# Mutational analysis of an antibody Fv designed against a tick BEN domain-containing protein

The target was a BEN domain-containing protein from Ixodidae: MQVHLGSDIHIPADKWQRLIDEPKDTLFVRKAAKAIWGLQNLYNRSITGTACRRYLYKGGGPGTSVKKALTPTKLQALKSAFEQHLEKYPSKVQNTKRRSNVNRYLADMLKVLKR

The starting Fv (chains H: and L:, numbered sequentially; target residues carry no prefix) was: VH: EVQLVESGGGLVQPGGSLRLSCAASGYTFKFFHMHWVRQAPGKGLEWIGGINPNDGSTIFSPKFKGRFTISADTSKNTAYLQMNSLRAEDTAVYYCARAWGLDYLNYWGQGTLVTVSS VL: DIQMTQSPSSLSASVGDRVTITCRASSSELIYYLHWYQQKPGKAPKLLIYSATRLQSGVPSRFSGSRSGTDFTLTISSLQPEDFATYYCQQSGNRSTFGQGTKVEIK

Co-folded model of the target and the binder:
């Protein structure tokens, strides 16, 4: 059986239990991203994406700078998962600040992923 | 602080309709599932259905499908239970309860009474 | 539909007793989706245990949950006067169902 996170996005219940036991914000976001996308689908991605004008138009831009955006519905599912994490692990840091760090944690993780 | 407040209960005649509201506060409404559960006087808990406010998807007990509908308005942080073709056996306290993930219900409202009688 | 058989339907016990309530599931797939609630007269239910064994925040440690196969157990290690209530199991898989409840009365 699986956990439904919205827009047909699911993760296995056993993986959800291990994920929700992670108390640290940074590690939670990394584990959630791996669970929602899978490690394979995180390579060469960025949060907002590199503009893909070259694919739609003739252009001479460097091919090595092109990155696909993270899927918007999966990004919303990760943010939904983070809300439950915030409730389970209260902190002296305000939750508004903790939420604002999610994109930075994702960006940092995506930068270190290589094949 | 998470708070859920049901409203809209009351006396209604058989065959009538009633819409219950569940006003939510203290959390990000769209990111948590909302369920409706009822309890007839002296009886146990009975699950009606639930909604994911993020995408509007619903799930129902087969017993209530067709007569009851669930909706949510994220601009008002409110979930609704529309009840149609009411019968005496629908007399109960109606609760909304918030869940997420594995759909355990970690916050409950105090309930609103619906009485269906002539 | 997944069937939940909760037993006993009622029991009487003294303060300090160990109390055990059992919920048997009809499907082995409920291992993460079995939850326990307490309801006092005139009040909404309150979550005690989620995912069979996990204690909800703010719930006293005398409450515990366990699982053996499809048999799920709620235990109160030393019954207190405030534990006089009705207890429900819930499965939350695809469609949710509640057990019929167990009324715990203080002798």
């Amino acid at each position: 059986m699986q956990v439904h996170l919205g827009s047909d996005i699911h993760i296995p219940a056993d993986k959800w239990q291990r994920l929700i036991d992670e108390p640290k914000d940074t590690l939670f976001v990394r584990k959630a991203a791996k669970a929602i996308w899978g490690l394979q689908n995180l390579y060469n991605r960025s949060i907002t994406g590199t503009a893909c004008r070259r694919y739609l138009y003739k252009g001479g831009g460097p091919g090595t700078s092109v990155k696909k955006a993270l899927t918007p519905t999966k990004l919303q599912a990760l943010k939904s998962a983070f809300e439950q994490h915030l409730e389970k692990y209260p902190s002296k840091v305000q939750n508004t600040k903790r939420r604002s760090n999610v994109n930075r944690y994702l960006a940092d993780m995506l930068k270190v992923l290589k094949r | 602080e998470v708070q859920l407040v049901e409203s809209g209960g009351g006396l209604v005649q058989p065959g009538g309709s009633l819409r219950l509201s569940c006003a939510a506060s203290g959390y990000t409404f769209k990111f948590f599932h909302m369920h409706w559960v009822r309890q007839a006087p002296g009886k146990g808990l009975e699950w009606i259905g639930g909604i994911n406010p993020n995408d509007g998807s619903t799930i129902f007990s087969p017993k209530f499908k067709g007569r009851f509908t669930i909706s949510a308005d994220t601009s008002k942080n409110t979930a609704y239970l529309q009840m149609n073709s009411l019968r005496a056996e629908d007399t109960a306290v109606y609760y909304c309860a918030r869940a997420w993930g594995l759909d355990y219900l970690n916050y409950w409202g105090q309930g609103t009474l619906v009485t269906v009688s002539s | 539909d997944i069937q939940m058989t909760q037993s006993p339907s009622s029991l009487s016990a003294s303060v300090g007793d160990r109390v055990t309530i059992t919920c048997r599931a009809s499907s082995s797939e409920l291992i993460y989706y079995l939850h326990w609630y307490q309801q006092k007269p005139g009040k909404a239910p309150k979550l005690l245990i989620y995912s069979a064994t996990r204690l909800q925040s703010g719930v006293p440690s005398r409450f515990s949950g366990s699982r053996s196969g499809t048999d799920f157990t709620l235990t109160i290690s030393s019954l207190q006067p405030e534990d006089f209530a009705t207890y429900y199991c819930q499965q939350s898989g695809n469609r949710s169902t509640f057990g019929q409840g167990t009324k715990v009365e203080i002798k």

All structures and binding effects described here were computed, not measured in the laboratory.

## 1. H:R98L + H:L102F + L:Y32W

H:R98 formed a salt bridge with E87, H:L102 lay against V3, A13, W16 and Q17, and L:Y32 met A13, D14 and Q17. Relative to the parent, here the starting design, predicted affinity decreased sharply. No reliable complex emerged, perhaps because a charge pair vanished while larger rings crowded the helix.

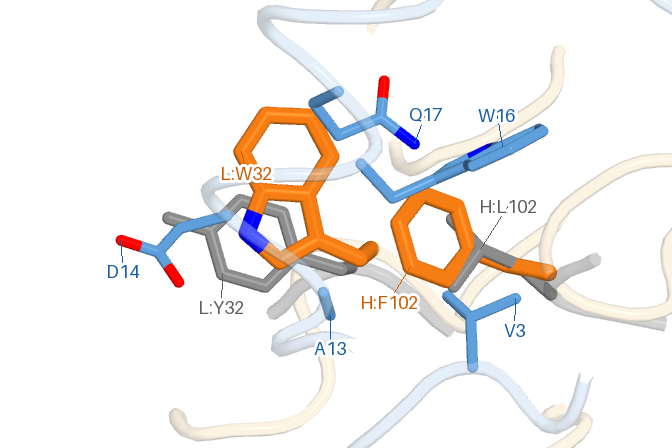
H:L102F and L:Y32W overlaid on the parent's pose near A13, W16 and Q17, with old side chains gray, new ones orange and target residues blue. These views use one predicted model apiece and draw its polar contacts as dashes; the text goes by what most predictions agree on, which may be fewer bonds.

## 2. H:F31D + H:Y104S + L:S51H

H:F31 rested on K79, S80 and E83, L:S51 hydrogen-bonded to Q17, and H:Y104 had no lasting contact. The variant was predicted to bind far worse. Its placement was uncertain, but replacing a ring with a carboxylate near E83 could have traded packing for repulsion.

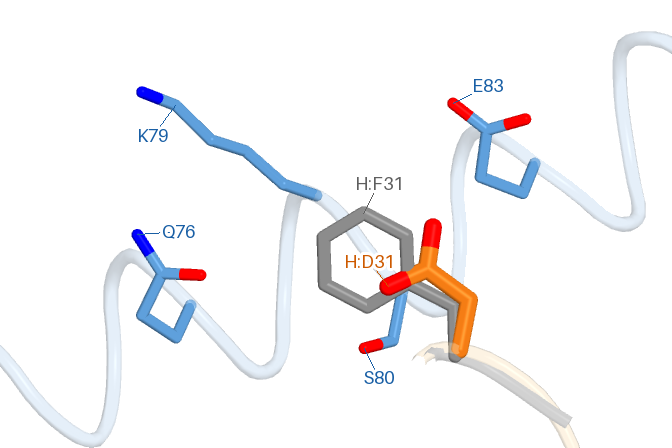
H:F31D overlaid on the parent's pose beside K79, S80 and E83.

## 3. H:Y27M + L:Y50T + L:S51K

H:Y27 grazed E87, framework residue L:Y50 grazed K88, and L:S51 bonded to Q17. Binding became much less likely, by the model, with no clear docking position. Lysine may have been too long to replace serine's hydrogen bond, although either tyrosine could also have mattered.

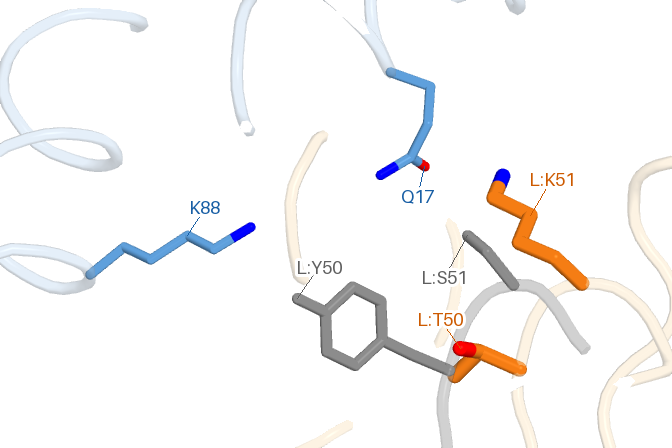
L:S51K and L:Y50T with Q17 and K88.

## 4. H:D55L + H:W100S

H:D55 hydrogen-bonded to the S7 backbone, while H:W100 lay against W16 and Q84. The pair was expected to reduce affinity greatly, and the complex was left undefined. Leucine's side chain cannot hydrogen-bond, and serine probably left a cavity between the target helices.

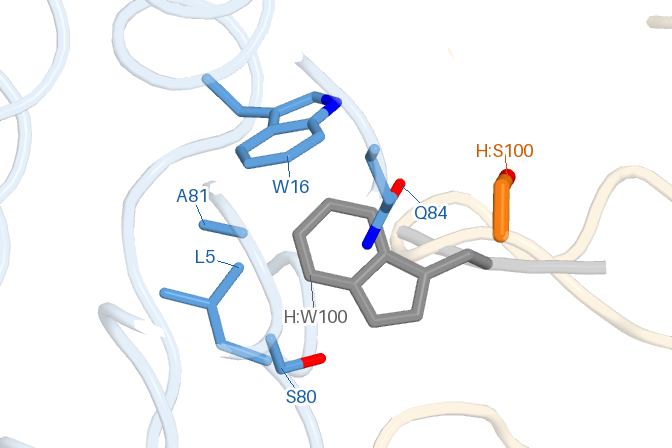
H:W100S with W16, S80 and Q84.

## 5. H:L102D + L:Y33L

H:L102 occupied the largely nonpolar patch around V3, A13 and W16. L:Y33 touched M1 and A13 and hydrogen-bonded to the backbone of M1 and Q2. Predicted affinity fell steeply, leaving no dependable structure. Burying a charge and removing a ring were both plausible costs.

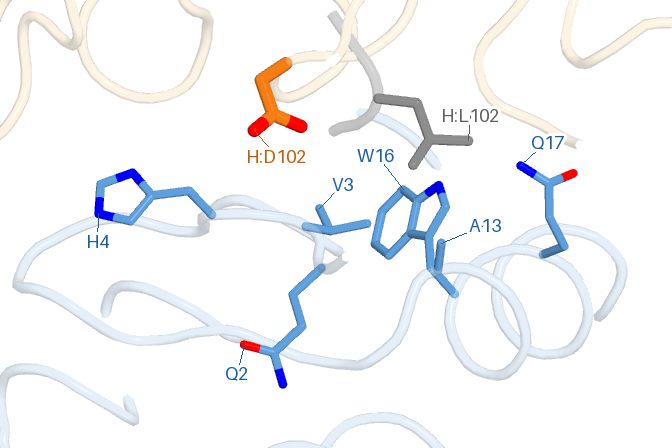
H:L102D overlaid on the parent's pose near V3, A13 and W16.

## 6. H:W100F + L:E29S

H:W100 in CDR-H3 contacted W16 and Q84, and L:E29 in CDR-L1 touched M1. This variant was predicted to bind better and became the parent. H:F100 met I20, Q84 and E87, whereas L:S29 held no steady contact. Elsewhere, H:N54 gained a hydrogen bond to the L5 backbone and H:F32 lost E87. The smaller ring may have let the Fv settle differently, though neither mutation was tested alone.

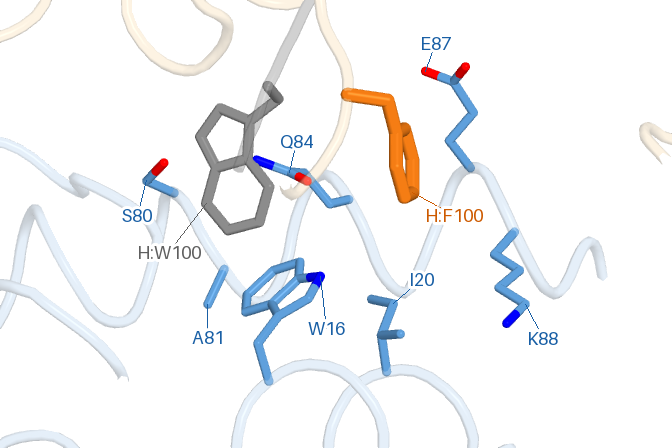
H:W100F with I20, Q84 and E87.

## 7. H:N54V + H:D55Y + L:Y33F

H:N54 bonded to the L5 backbone. H:D55 touched G6 and bonded to H4 and the S7 backbone, and L:Y33 bonded to the M1 backbone. The model made binding far less likely and could not place the Fv reliably. Removing several polar anchors along the target's N-terminal segment at once probably explained this.

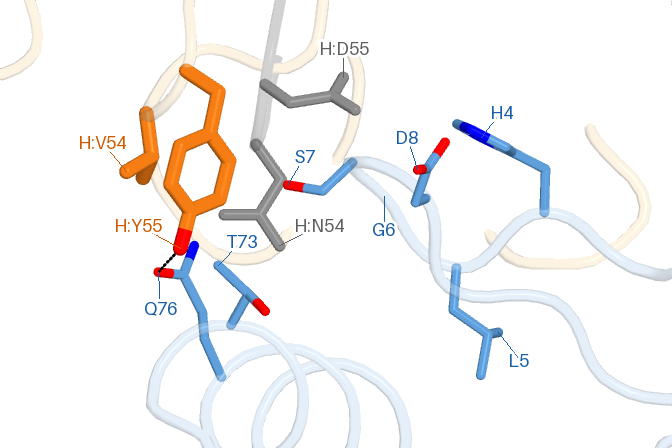
H:D55Y and H:N54V with H4, L5, G6 and S7.

## 8. H:N52E + H:D55Y

In CDR-H2, H:N52 hydrogen-bonded to the side chain and backbone of H4, while H:D55 held H4, G6 and S7. Predicted affinity decreased. H:E52 took over G6 and the S7 backbone bond, and H:Y55 lay against S7 and Q76. H:F100 exchanged I20 for L5 and W16, but H:H33 and H:N54 lost their bonds to the strand backbone. The new packing apparently did not repay these losses.

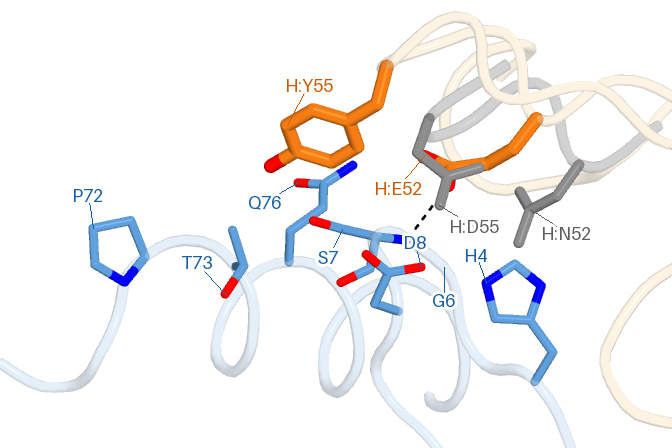
H:D55Y and H:N52E with H4, S7 and Q76.

## 9. H:H33T + H:N52E

Both H:H33 and H:N52 touched H4 and bonded to its backbone. Changing them was expected to reduce affinity severely. No trustworthy complex formed, possibly because H4 lost both partners while the new glutamate sat close to the acidic H:D55.

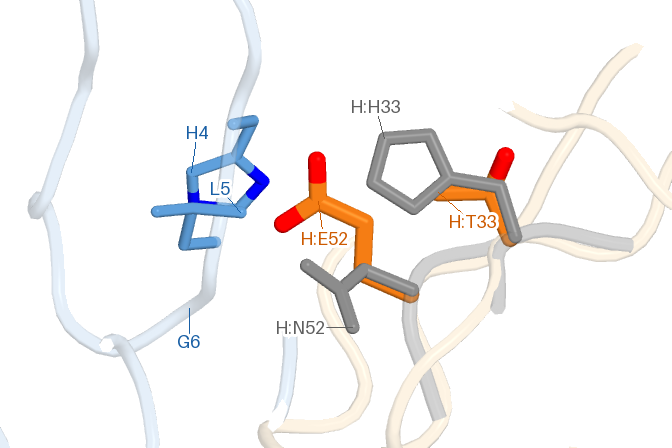
H:N52E and H:H33T overlaid on the parent's pose beside H4, L5 and G6.

## 10. H:N54V + L:Y33F

H:N54 and L:Y33 bonded to the backbone of L5 and M1, respectively. The variant was predicted to bind worse. L:F33 still met M1 and A13, but H:V54 had no stable partner, and packing against H4, G6 and E87 diminished. Losing these hydrogen bonds probably loosened the interface. The decline was milder than in variant 7, suggesting that H:D55Y was costly in that setting.

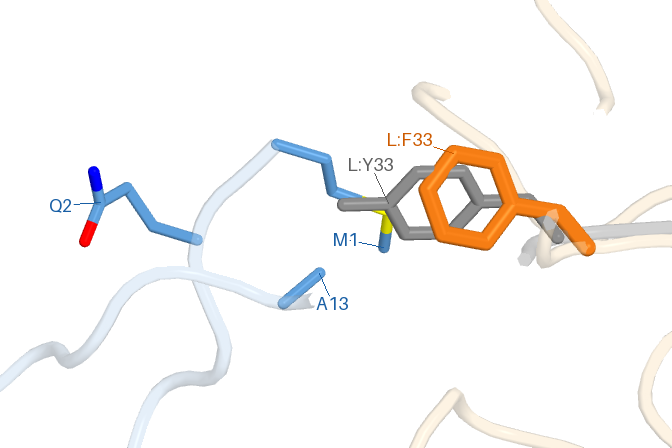
L:Y33F with M1, Q2 and A13.

## 11. H:T28S + H:G101R

H:T28 hydrogen-bonded to E83, and the H:G101 backbone to Q84. A large decrease in affinity was predicted, with no settled binding mode. Serine retains a hydroxyl, so the likelier cause was arginine's bulk where glycine had allowed a close approach.

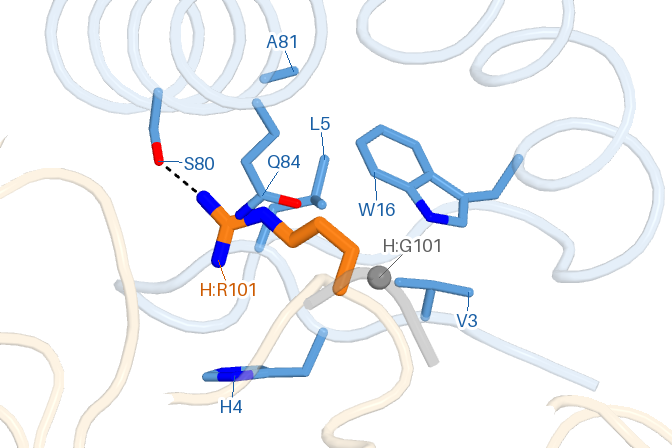
H:G101R with L5, W16 and Q84.

## 12. H:F31L + H:Y107D

H:F31 covered K79, S80 and E83 and bonded through its backbone to S80, while H:Y107 only brushed E87. This variant was much less likely to bind, by the model, and its orientation was unresolved. Leucine may have covered the helix less well, and aspartate may have repelled E87.

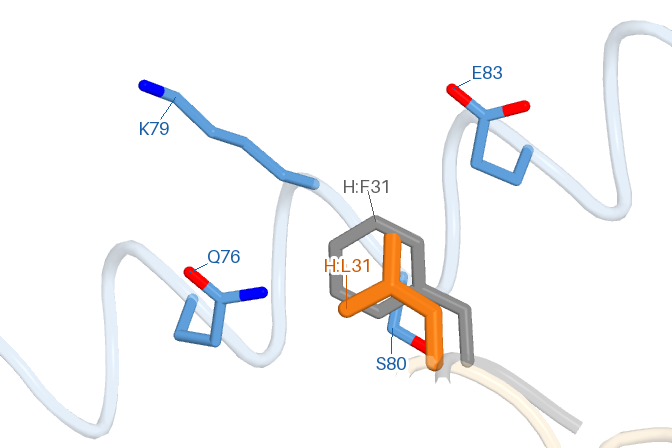
H:F31L with K79, S80 and E83.

## 13. L:Y33F + L:R54Y

L:Y33 bonded to the M1 backbone. L:R54 touched Q17 and formed a salt bridge with D21, despite lying near the like-charged K88. Predicted affinity dropped. L:F33 kept M1 and A13, and L:Y54 kept Q17, but the hydrogen bond and salt bridge disappeared. Any relief of repulsion from K88 was apparently insufficient.

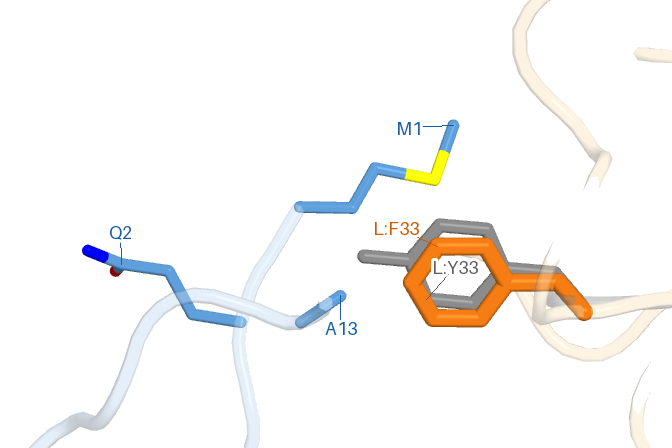
L:Y33F beside M1, Q2 and A13.

## 14. H:N52E + H:D55Y + L:Y33F

H:N52 and H:D55 held the segment from H4 to S7, while L:Y33 met M1 and A13. Together, the mutations were expected to enhance affinity, and all were carried forward. H:E52 again bonded to the S7 backbone, H:Y55 additionally reached T73, and L:F33 gained V3. H:F100 again met L5 and W16.

Only L:Y33F distinguished this design from variant 8, so it supplied the predicted advantage in this background. Given variants 7, 10 and 13, its value probably depended on context: with CDR-H2 rearranged, nonpolar contact with V3 may have outweighed the hydroxyl's bond.

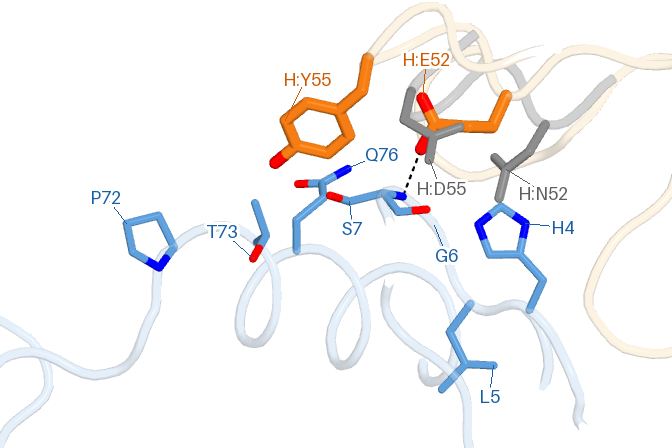
H:D55Y and H:N52E with S7, T73 and Q76.

## 15. H:N54V + H:N106L

H:N54 now merely skimmed Q76, and H:N106 had no persistent contact. Predicted affinity increased, making this the new parent. Neither replacement added a direct contact. H:K30 gained a backbone hydrogen bond to Q76 and L:L30 reached M1, while contacts with V3, A81 and E87 were lost elsewhere. These shifts did not clearly explain the gain. Unlike in variant 10, however, valine had no L5 bond to forfeit.

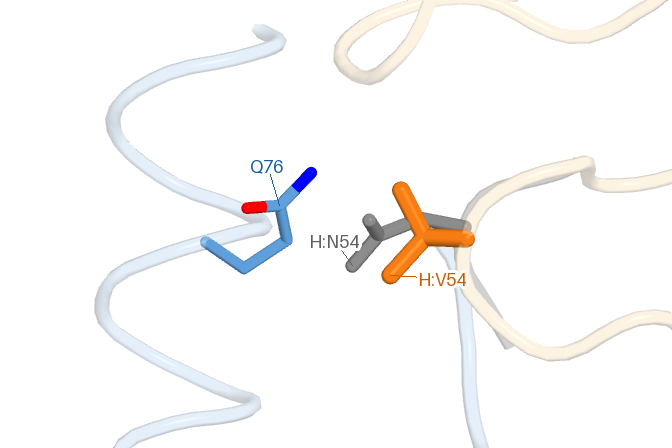
H:N54V beside Q76.

## 16. H:Y104F + L:F33W + L:R54V

H:Y104 lightly touched Q84, L:F33 met M1, V3 and A13, and L:R54 contacted Q17 and paired with D21. The variant was predicted to bind much worse. H:F104 still grazed Q84 and L:W33 added Q2, but L:V54 lost contact and L:S51 no longer bonded to Q17. As in variant 13, losing the D21 salt bridge was a plausible cause.

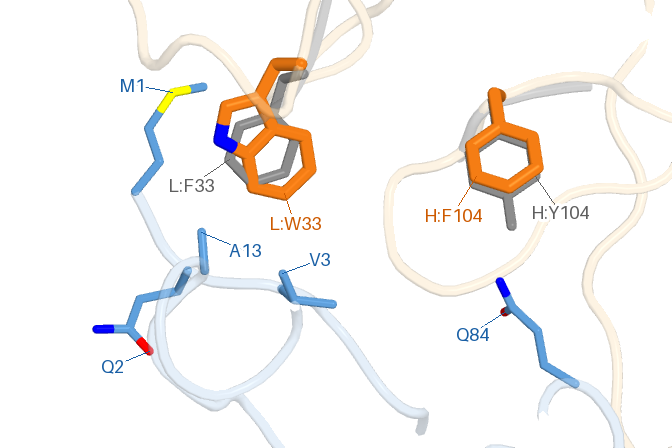
L:F33W and H:Y104F with M1, Q2, V3, A13 and Q84.

## 17. H:E52D + H:G101I

H:E52 touched G6 and bonded to the S7 backbone, while H:G101 lay just within reach of V3, H4, L5 and W16. Modelled affinity decreased greatly, and no credible complex was obtained. Aspartate may have fallen short of S7, and isoleucine, like arginine earlier, probably lacked room.

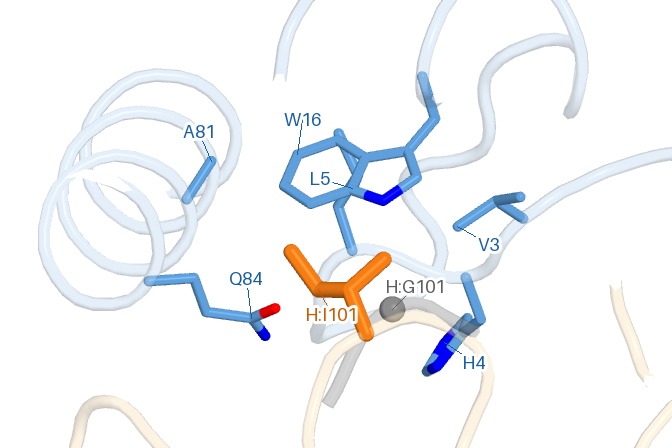
H:G101I with V3, H4, L5 and W16.

## What the predictions favored

Variant 15 was the best design overall, with a confidently modelled interface and far better predicted binding than the start. It carried H:N52E, H:N54V, H:D55Y, H:W100F, H:N106L, L:E29S and L:Y33F.

Its sequence was: VH: EVQLVESGGGLVQPGGSLRLSCAASGYTFKFFHMHWVRQAPGKGLEWIGGIEPVYGSTIFSPKFKGRFTISADTSKNTAYLQMNSLRAEDTAVYYCARAFGLDYLLYWGQGTLVTVSS VL: DIQMTQSPSSLSASVGDRVTITCRASSSSLIYFLHWYQQKPGKAPKLLIYSATRLQSGVPSRFSGSRSGTDFTLTISSLQPEDFATYYCQQSGNRSTFGQGTKVEIK

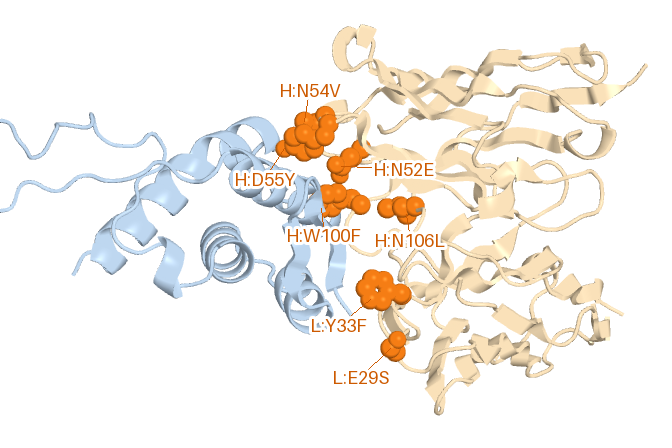
The final complex, with the target pale blue, the binder pale orange and changed side chains as orange spheres.

Because mutations came in groups, most single-position preferences remained inferences. The predictions favored a nonpolar center, with H:F100 against L5 and W16, H:L102 against W16 and glycine at H:101. Aromatic rings flanked it: H:F31 along the helix from Q76 to E83, L:Y32 on A13, D14 and Q17, and L:F33 on M1, V3 and A13. L:F33 was favored together with H:E52, which bonded to the S7 backbone, and H:Y55, which covered S7 and T73.

On the polar side, the favored designs kept H:R98 paired with E87, L:R54 with D21 and the small L:S51 with Q17. The predictions argued against bulk at H:101, small polar or acidic replacements at H:31, H:100 and H:102, removal of either salt bridge, and giving up hydrogen bonds to the N-terminal strand without sufficient new packing.